How can a small helical protein grip a surface that mixes greasy side chains with acidic ones? Covering the first sheds water favorably, but burying the second without polar partners is costly. The target here is an acyl carrier protein from Micromonospora.

Target sequence: MTAATPPVVRPLENVVPTDVQLTETIRSAWLDVLELADCADTDNFFDLGGNSLSAVLLVAQLEERLQVEVPLDAIFFEGTLAAVTAACTSELQNR

Starting binder: SDRDEIEFFENFAEAFILLLELLEEREDFGEERRRRIKRLLERVFRFIRRRFERFRARHGGLSEEAEEALDEFSELYEEVQD

Modelled complex:
């Protein structure tokens, strides 16, 4: 009788970001700063009640959590959750 | 309009000042978080300056009110550098 060792799945406390985890992190910060429960990816941050202060706080939070420099154009010119997500993804890939 | 653009940039000045006040009041921030926020403030300042310069080039100048706002921003930035 041969005992096959099943793969051991350890609890991952230091999870490597995936596309889903990255998107959820960014969305969570976006909603938290805006104090909203939901939004569309195409909604504009400033149309949703954001202002210059909350935009800077969003960027600060994302840079701390993702360890990348977030391009300010993504929030201040494009202004959508989709644009911020794409910018953060691009910065992570270019590290 | 030109006035709407100037109000937008003046709101950045207000946001910049409020964030500096937050940093001074929140002694519980760690050194790394403070450093990151200070670097972000510097980037925001440069971003605003570039927006004013683009606006100036597009419209052949800035109004007197916009120039005063940019001067106040520049003075505040120099204080943060020290």
């Amino acid at each position: 009788m041969t005992a096959a060792t099943p793969p051991v799945v350890r609890p991952l406390e230091n999870v490597v970001p995936t596309d889903v985890q990255l998107t959820e992190t960014i969305r969570s910060a976006w909603l938290d700063v805006l104090e909203l429960a939901d939004c569309a990816d195409t909604d504009n941050f400033f149309d949703l009640g954001g202002n210059s202060l909350s935009a800077v706080l969003l960027v600060a939070q994302l840079e701390e959590r993702l360890q990348v420099e977030v391009p300010l154009d993504a929030i201040f010119f494009e202004g959508t959750l989709a644009a911020v997500t794409a910018a953060c993804t691009s910065e992570l890939q270019n590290r | 309009s030109d006035r709407d653009e100037i109000e937008f940039f003046e709101n950045f000045a207000e946001a910049f000042i409020l964030l500096l006040e937050l940093l001074e009041e929140r002694e519980d921030f760690g050194e790394e978080r403070r450093r990151r926020i200070k670097r972000l403030l510097e980037r925001v300042f440069r971003f605003i300056r570039r927006r004013f310069e683009r606006f100036r080039a597009r419209h052949g100048g800035l109004s007197e009110e916009a120039e005063e706002a940019l001067d106040e921003f520049s003075e505040l930035y120099e204080e943060v550098q020290d």

All structures and binding effects are computer predictions, not measurements. Each mutant is compared with the baseline, the best design so far. Mutated residues belong to the binder, and the partners they touch belong to the target.

## Mutant 1

Problem: Phe8 grazes Ser52, Phe47 rests on Leu72, Asp73, Phe76 and Phe77, and Arg51 meets Phe77. What follows from phenylalanine 8 to leucine, phenylalanine 47 to isoleucine and arginine 51 to lysine?

Solution: The mutant underperforms in silico and has no reliable pose. Smaller side chains may cover the target's aromatic patch less well.

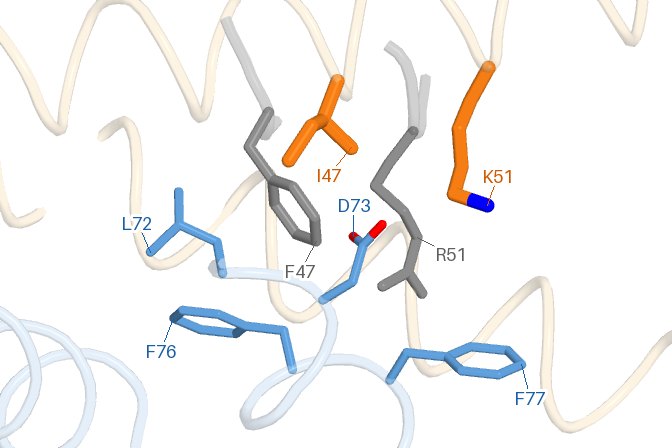
Phenylalanine 47 to isoleucine and arginine 51 to lysine near Leu72, Asp73, Phe76 and Phe77, with old side chains gray, new ones orange and target residues blue. The close-ups each come from a single predicted structure, whose polar contacts are dashed; some don't hold up in repeat predictions, and the text doesn't count them.

## Mutant 2

Problem: Neither Asp4 nor Ile48 consistently touches the target. Do aspartate 4 to alanine and isoleucine 48 to alanine matter?

Solution: The pair far outperforms the start in silico and becomes the baseline. Neither alanine makes steady contact, so the effect is presumably indirect. The binder's Phe8 gains packing and a backbone hydrogen bond with Ser52, its Asn11 gains Leu53, and its Arg51 leaves Phe77.

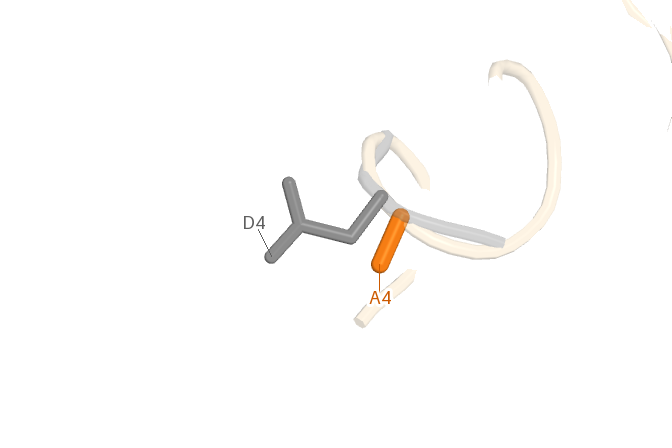
Aspartate 4 to alanine, with the old binder overlaid on the new pose and no target residue nearby.

## Mutant 3

Problem: Asn11 lies against Asn51, Ser52 and Leu53, while Phe12 touches Ser52, Val56 and Phe76. How do asparagine 11 to arginine and phenylalanine 12 to leucine fare?

Solution: They are expected to hurt badly, and no dependable pose emerges. Arginine may be too long for this close approach.

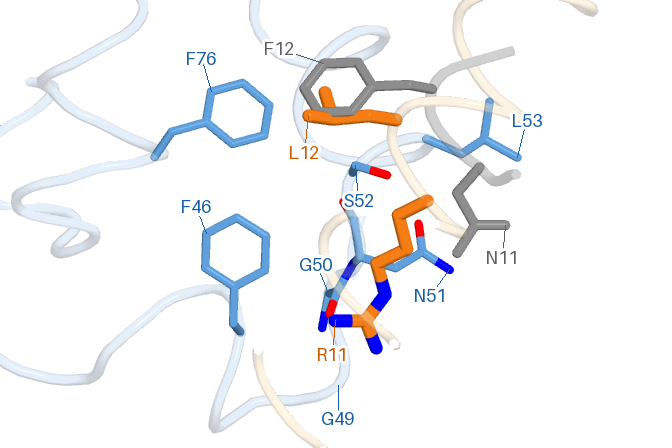
Both mutations, at 11 and 12, overlaid on the baseline pose near Asn51, Ser52, Leu53 and Phe76.

## Mutant 4

Problem: Ala15 contacts Leu53 and Val56, and Val44 also meets Val56. What about alanine 15 to isoleucine with valine 44 to phenylalanine?

Solution: In silico, this greatly underperforms. Ile15 adds Ser52, but Phe44 only brushes Leu72. Despite gains elsewhere, binder positions 8, 11 and 12 lose contacts with Ser52 or Leu53, suggesting that extra bulk unseats the first helix.

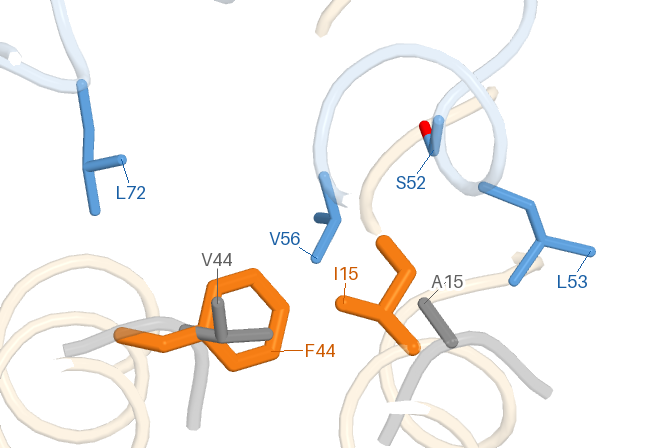
Alanine 15 to isoleucine and valine 44 to phenylalanine beside Ser52, Leu53, Val56 and Leu72.

## Mutant 5

Problem: Glu14 and Ala15 both lean on Leu53. What do glutamate 14 to histidine and alanine 15 to proline do?

Solution: Expect them to hurt greatly. The modelled pose shifts: His14 loses contact, Pro15 meets Asn51 and Ser52, and the binder's Phe8 leaves Ser52. Proline probably distorts the helix.

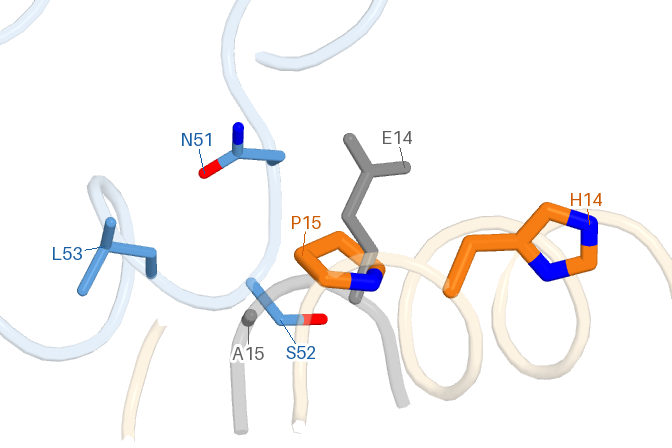
The mutations at 14 and 15 near Asn51, Ser52 and Leu53, with the old binder overlaid on the new pose.

## Mutant 6

Problem: Leu40 covers Val59 and Ala60, whereas Glu10 and Glu53 lack steady partners. What comes of glutamate 10 to glutamine, leucine 40 to tyrosine and glutamate 53 to asparagine?

Solution: The mutant underperforms heavily in silico, with no trustworthy pose. Tyrosine may fit this nonpolar spot poorly.

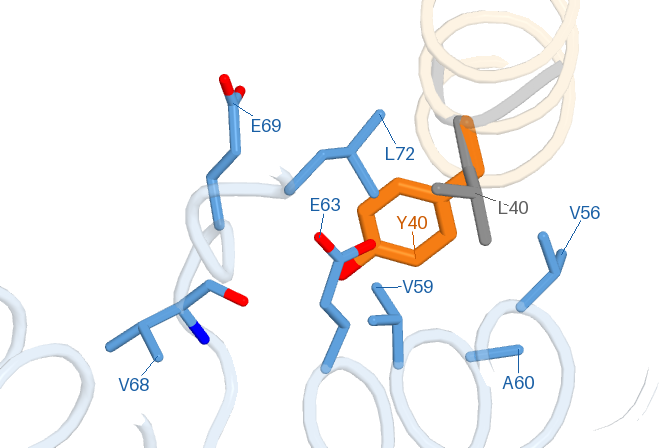
Leucine 40 to tyrosine, overlaid on the baseline pose near Val56, Val59, Ala60 and Glu63.

## Mutant 7

Problem: Glu14 touches Leu53, while Arg33 and Arg39 form salt bridges with Glu64 and Glu69 respectively. How do glutamate 14 to tyrosine, arginine 33 to asparagine and arginine 39 to tyrosine compare?

Solution: They are expected to hurt considerably. Tyr14 and Asn33 make no lasting contact, and Tyr39 merely skims Glu69. The lost charge pairing is a likely cause.

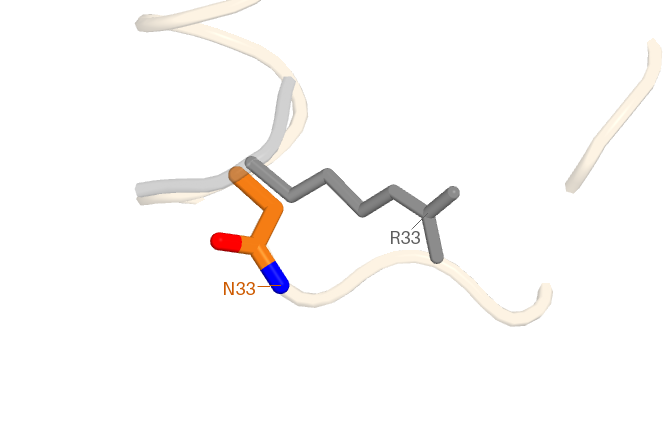
Arginine 33 to asparagine, with the old binder overlaid on the new pose and no target residue nearby.

## Mutant 8

Problem: Phe8 engages Ser52 and Phe76, and Arg36 pairs with Glu64 and hydrogen-bonds to Gln67. What happens with phenylalanine 8 to histidine and arginine 36 to alanine?

Solution: The result sharply underperforms in silico, and its placement is uncertain. A more polar ring and a missing charge could each contribute.

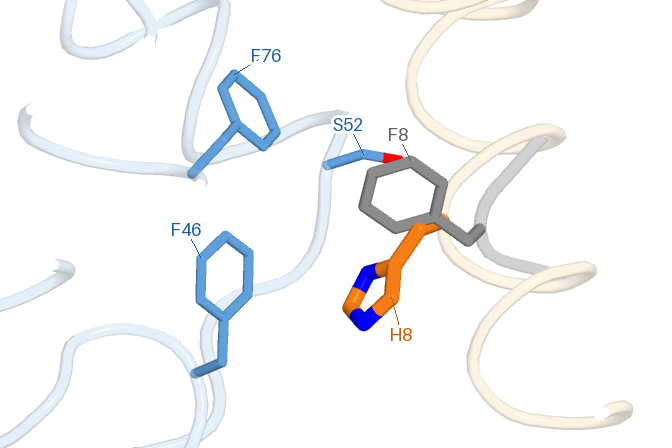
Phenylalanine 8 to histidine, overlaid on the baseline pose near Phe46, Ser52 and Phe76.

## Mutant 9

Problem: Asn11 sits by Ser52, Arg33 pairs with Glu64, and Ala48 has no steady partner. What about asparagine 11 to arginine, arginine 33 to leucine and alanine 48 to glycine?

Solution: These are expected to hurt severely, leaving no credible pose. Besides possible crowding at 11, leucine cannot form a salt bridge and glycine tends to loosen helices.

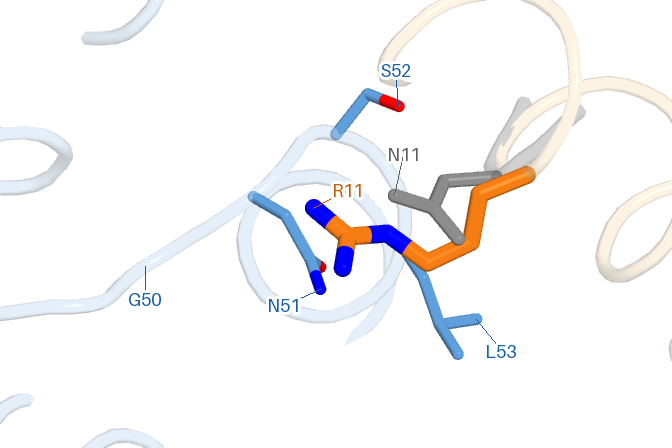
Asparagine 11 to arginine, overlaid on the baseline pose near Gly50, Asn51, Ser52 and Leu53.

## Mutant 10

Problem: Asn11 and Glu14 share Leu53. How do asparagine 11 to lysine and glutamate 14 to leucine fare?

Solution: The pair greatly underperforms in silico and finds no reliable placement. Lysine, like arginine, may bring unwelcome length and charge to position 11.

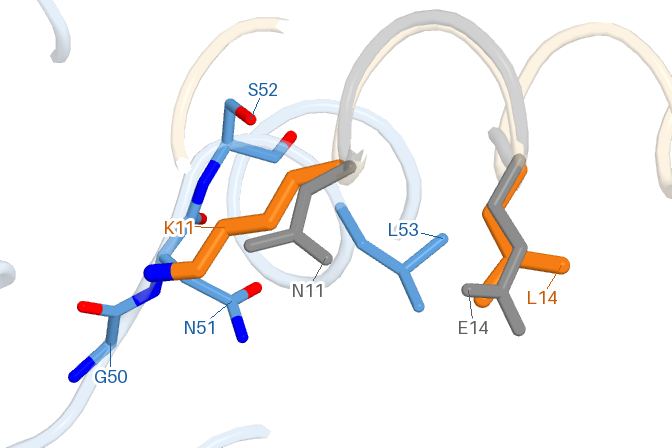
The mutations at 11 and 14, overlaid on the baseline pose near Asn51, Ser52 and Leu53.

## Mutant 11

Problem: Glu14 meets Leu53, Leu40 covers Val59 and Ala60, and Arg43 binds Glu63, Glu69 and the Val70 backbone. What follows from glutamate 14 to aspartate, leucine 40 to proline and arginine 43 to serine?

Solution: They are expected to hurt badly, and the pose is unresolved. Proline likely disrupts the second helix, while serine cannot replace arginine's reach or charge.

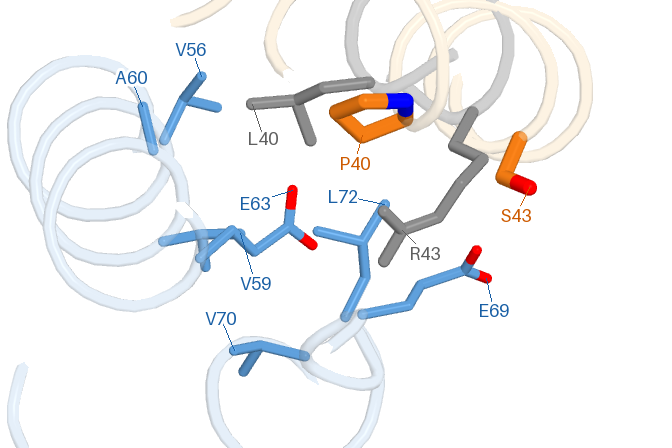
The mutations at 40 and 43, overlaid on the baseline pose near Val59, Ala60, Glu63, Glu69 and Val70.

## Mutant 12

Problem: Phe12 touches Ser52, Val56 and Phe76, Glu14 meets Leu53, and Phe73 has no steady partner. What do phenylalanine 12 to leucine, glutamate 14 to aspartate and phenylalanine 73 to leucine do?

Solution: This mutant outperforms in silico and becomes the baseline. Leu12 keeps only Ser52, backbone hydrogen bond included, Asp14 retains Leu53, and Leu73 stays off the target. These contacts do not explain the gain. They do suggest that Leu12 and Asp14 were not the main trouble in mutants 3 and 11.

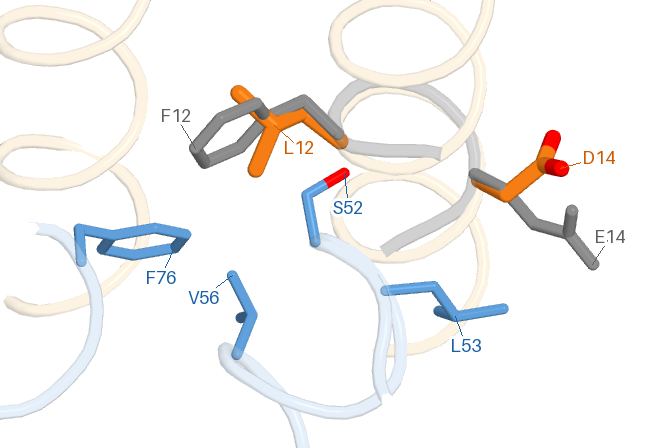
Phenylalanine 12 to leucine and glutamate 14 to aspartate beside Ser52, Leu53, Val56 and Phe76.

## Mutant 13

Problem: Asn11 still lies against Asn51, Ser52 and Leu53, and Leu40 against Val59 and Ala60. How does asparagine 11 to arginine combine with leucine 40 to tyrosine?

Solution: The combination far underperforms in silico, without a dependable pose. Either larger side chain could crowd the interface.

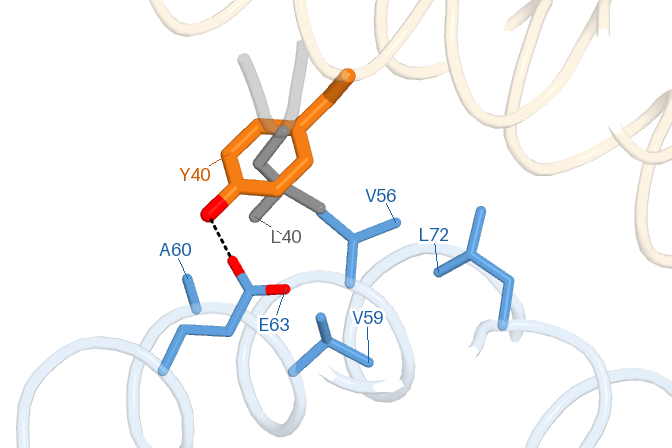
Leucine 40 to tyrosine near Val56, Val59, Ala60, Glu63 and Leu72.

## Mutant 14

Problem: Asn11 adjoins Ser52, Val44 touches Val56, and Leu76 makes no steady contact. What comes of asparagine 11 to arginine, valine 44 to isoleucine and leucine 76 to glutamate?

Solution: They are expected to hurt greatly. In a shifted pose, Arg11 reaches Phe46 and makes a backbone hydrogen bond with Ser52, while Ile44 grazes Val56 and Leu72. The first helix gains contacts with the target's Phe76 and Phe77, but its Phe8 and Leu12 lose their hydrogen bonds to Ser52, apparently a poor trade.

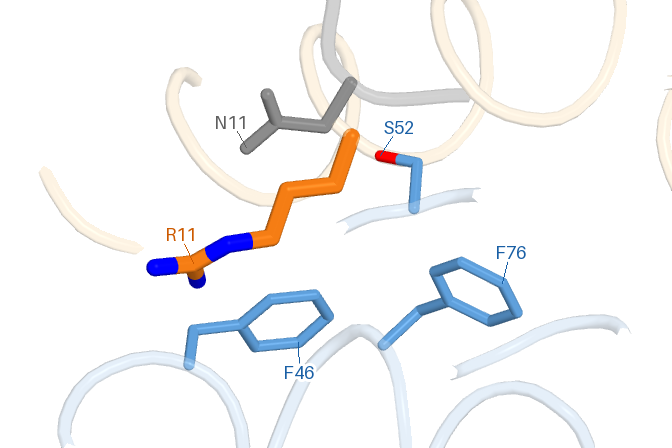
Asparagine 11 to arginine near Phe46, Ser52 and Phe76, with the old binder overlaid on the new pose.

## Mutant 15

Problem: Arg36 engages Glu63, Glu64 and Gln67, and Leu40 covers Val59 and Ala60. What about arginine 36 to glycine with leucine 40 to asparagine?

Solution: In silico, the mutant underperforms markedly and has no trustworthy pose. Losing both a salt bridge and a greasy contact probably weakens the second helix's hold.

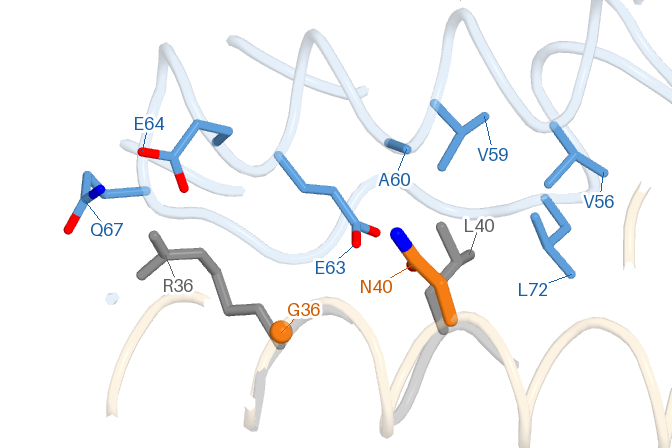
The mutations at 36 and 40, overlaid on the baseline pose near Val59, Ala60, Glu63, Glu64 and Gln67.

## Mutant 16

Problem: Asn11 adjoins Ser52, Arg36 pairs with Glu64, and Ser74 lacks a steady partner. How do asparagine 11 to arginine, arginine 36 to leucine and serine 74 to threonine fare?

Solution: They are expected to hurt severely, and no reliable pose results. Crowding at 11 and lost charge at 36 are both plausible causes.

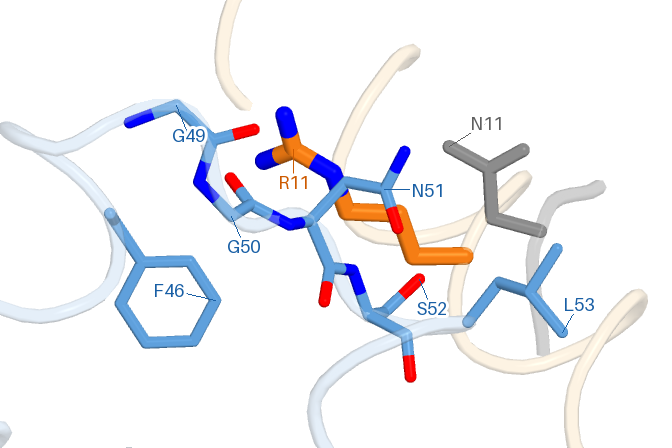
Asparagine 11 to arginine, overlaid on the baseline pose near Asn51, Ser52 and Leu53.

## What this target wants

Mutant 12, carrying Ala4, Leu12, Asp14, Ala48 and Leu73, is the best design. It far outperforms the start in silico, and its interface is confidently predicted.

Final binder: SDRAEIEFFENLADAFILLLELLEEREDFGEERRRRIKRLLERVFRFARRRFERFRARHGGLSEEAEEALDELSELYEEVQD

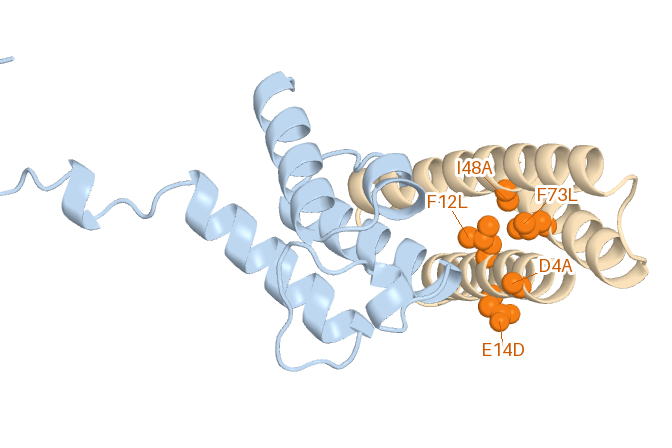
The final complex, with the target pale blue, the binder pale orange and side chains changed from the start as orange spheres.

Mutations always came in groups, so preferences at single positions are inferences. On the binder's first helix, the predictions favor a close fit around the target's Ser52 and Leu53: aromatic Phe8, compact Asn11, nonpolar Leu12, acidic Asp14 and small Ala15.

On the second helix, they favor Leu40 and Val44 over the target's Val56, Val59 and Ala60, and Phe47 against its Leu72, Phe76 and Phe77. Arginines at binder positions 33, 36, 39 and 43 complement the target's Glu63, Glu64 and Glu69.

The predictions argue against removing those arginines, replacing Leu40 with polar residues, adding bulk at 15 and 44, putting proline in either helix, or placing a long, positive side chain at 11.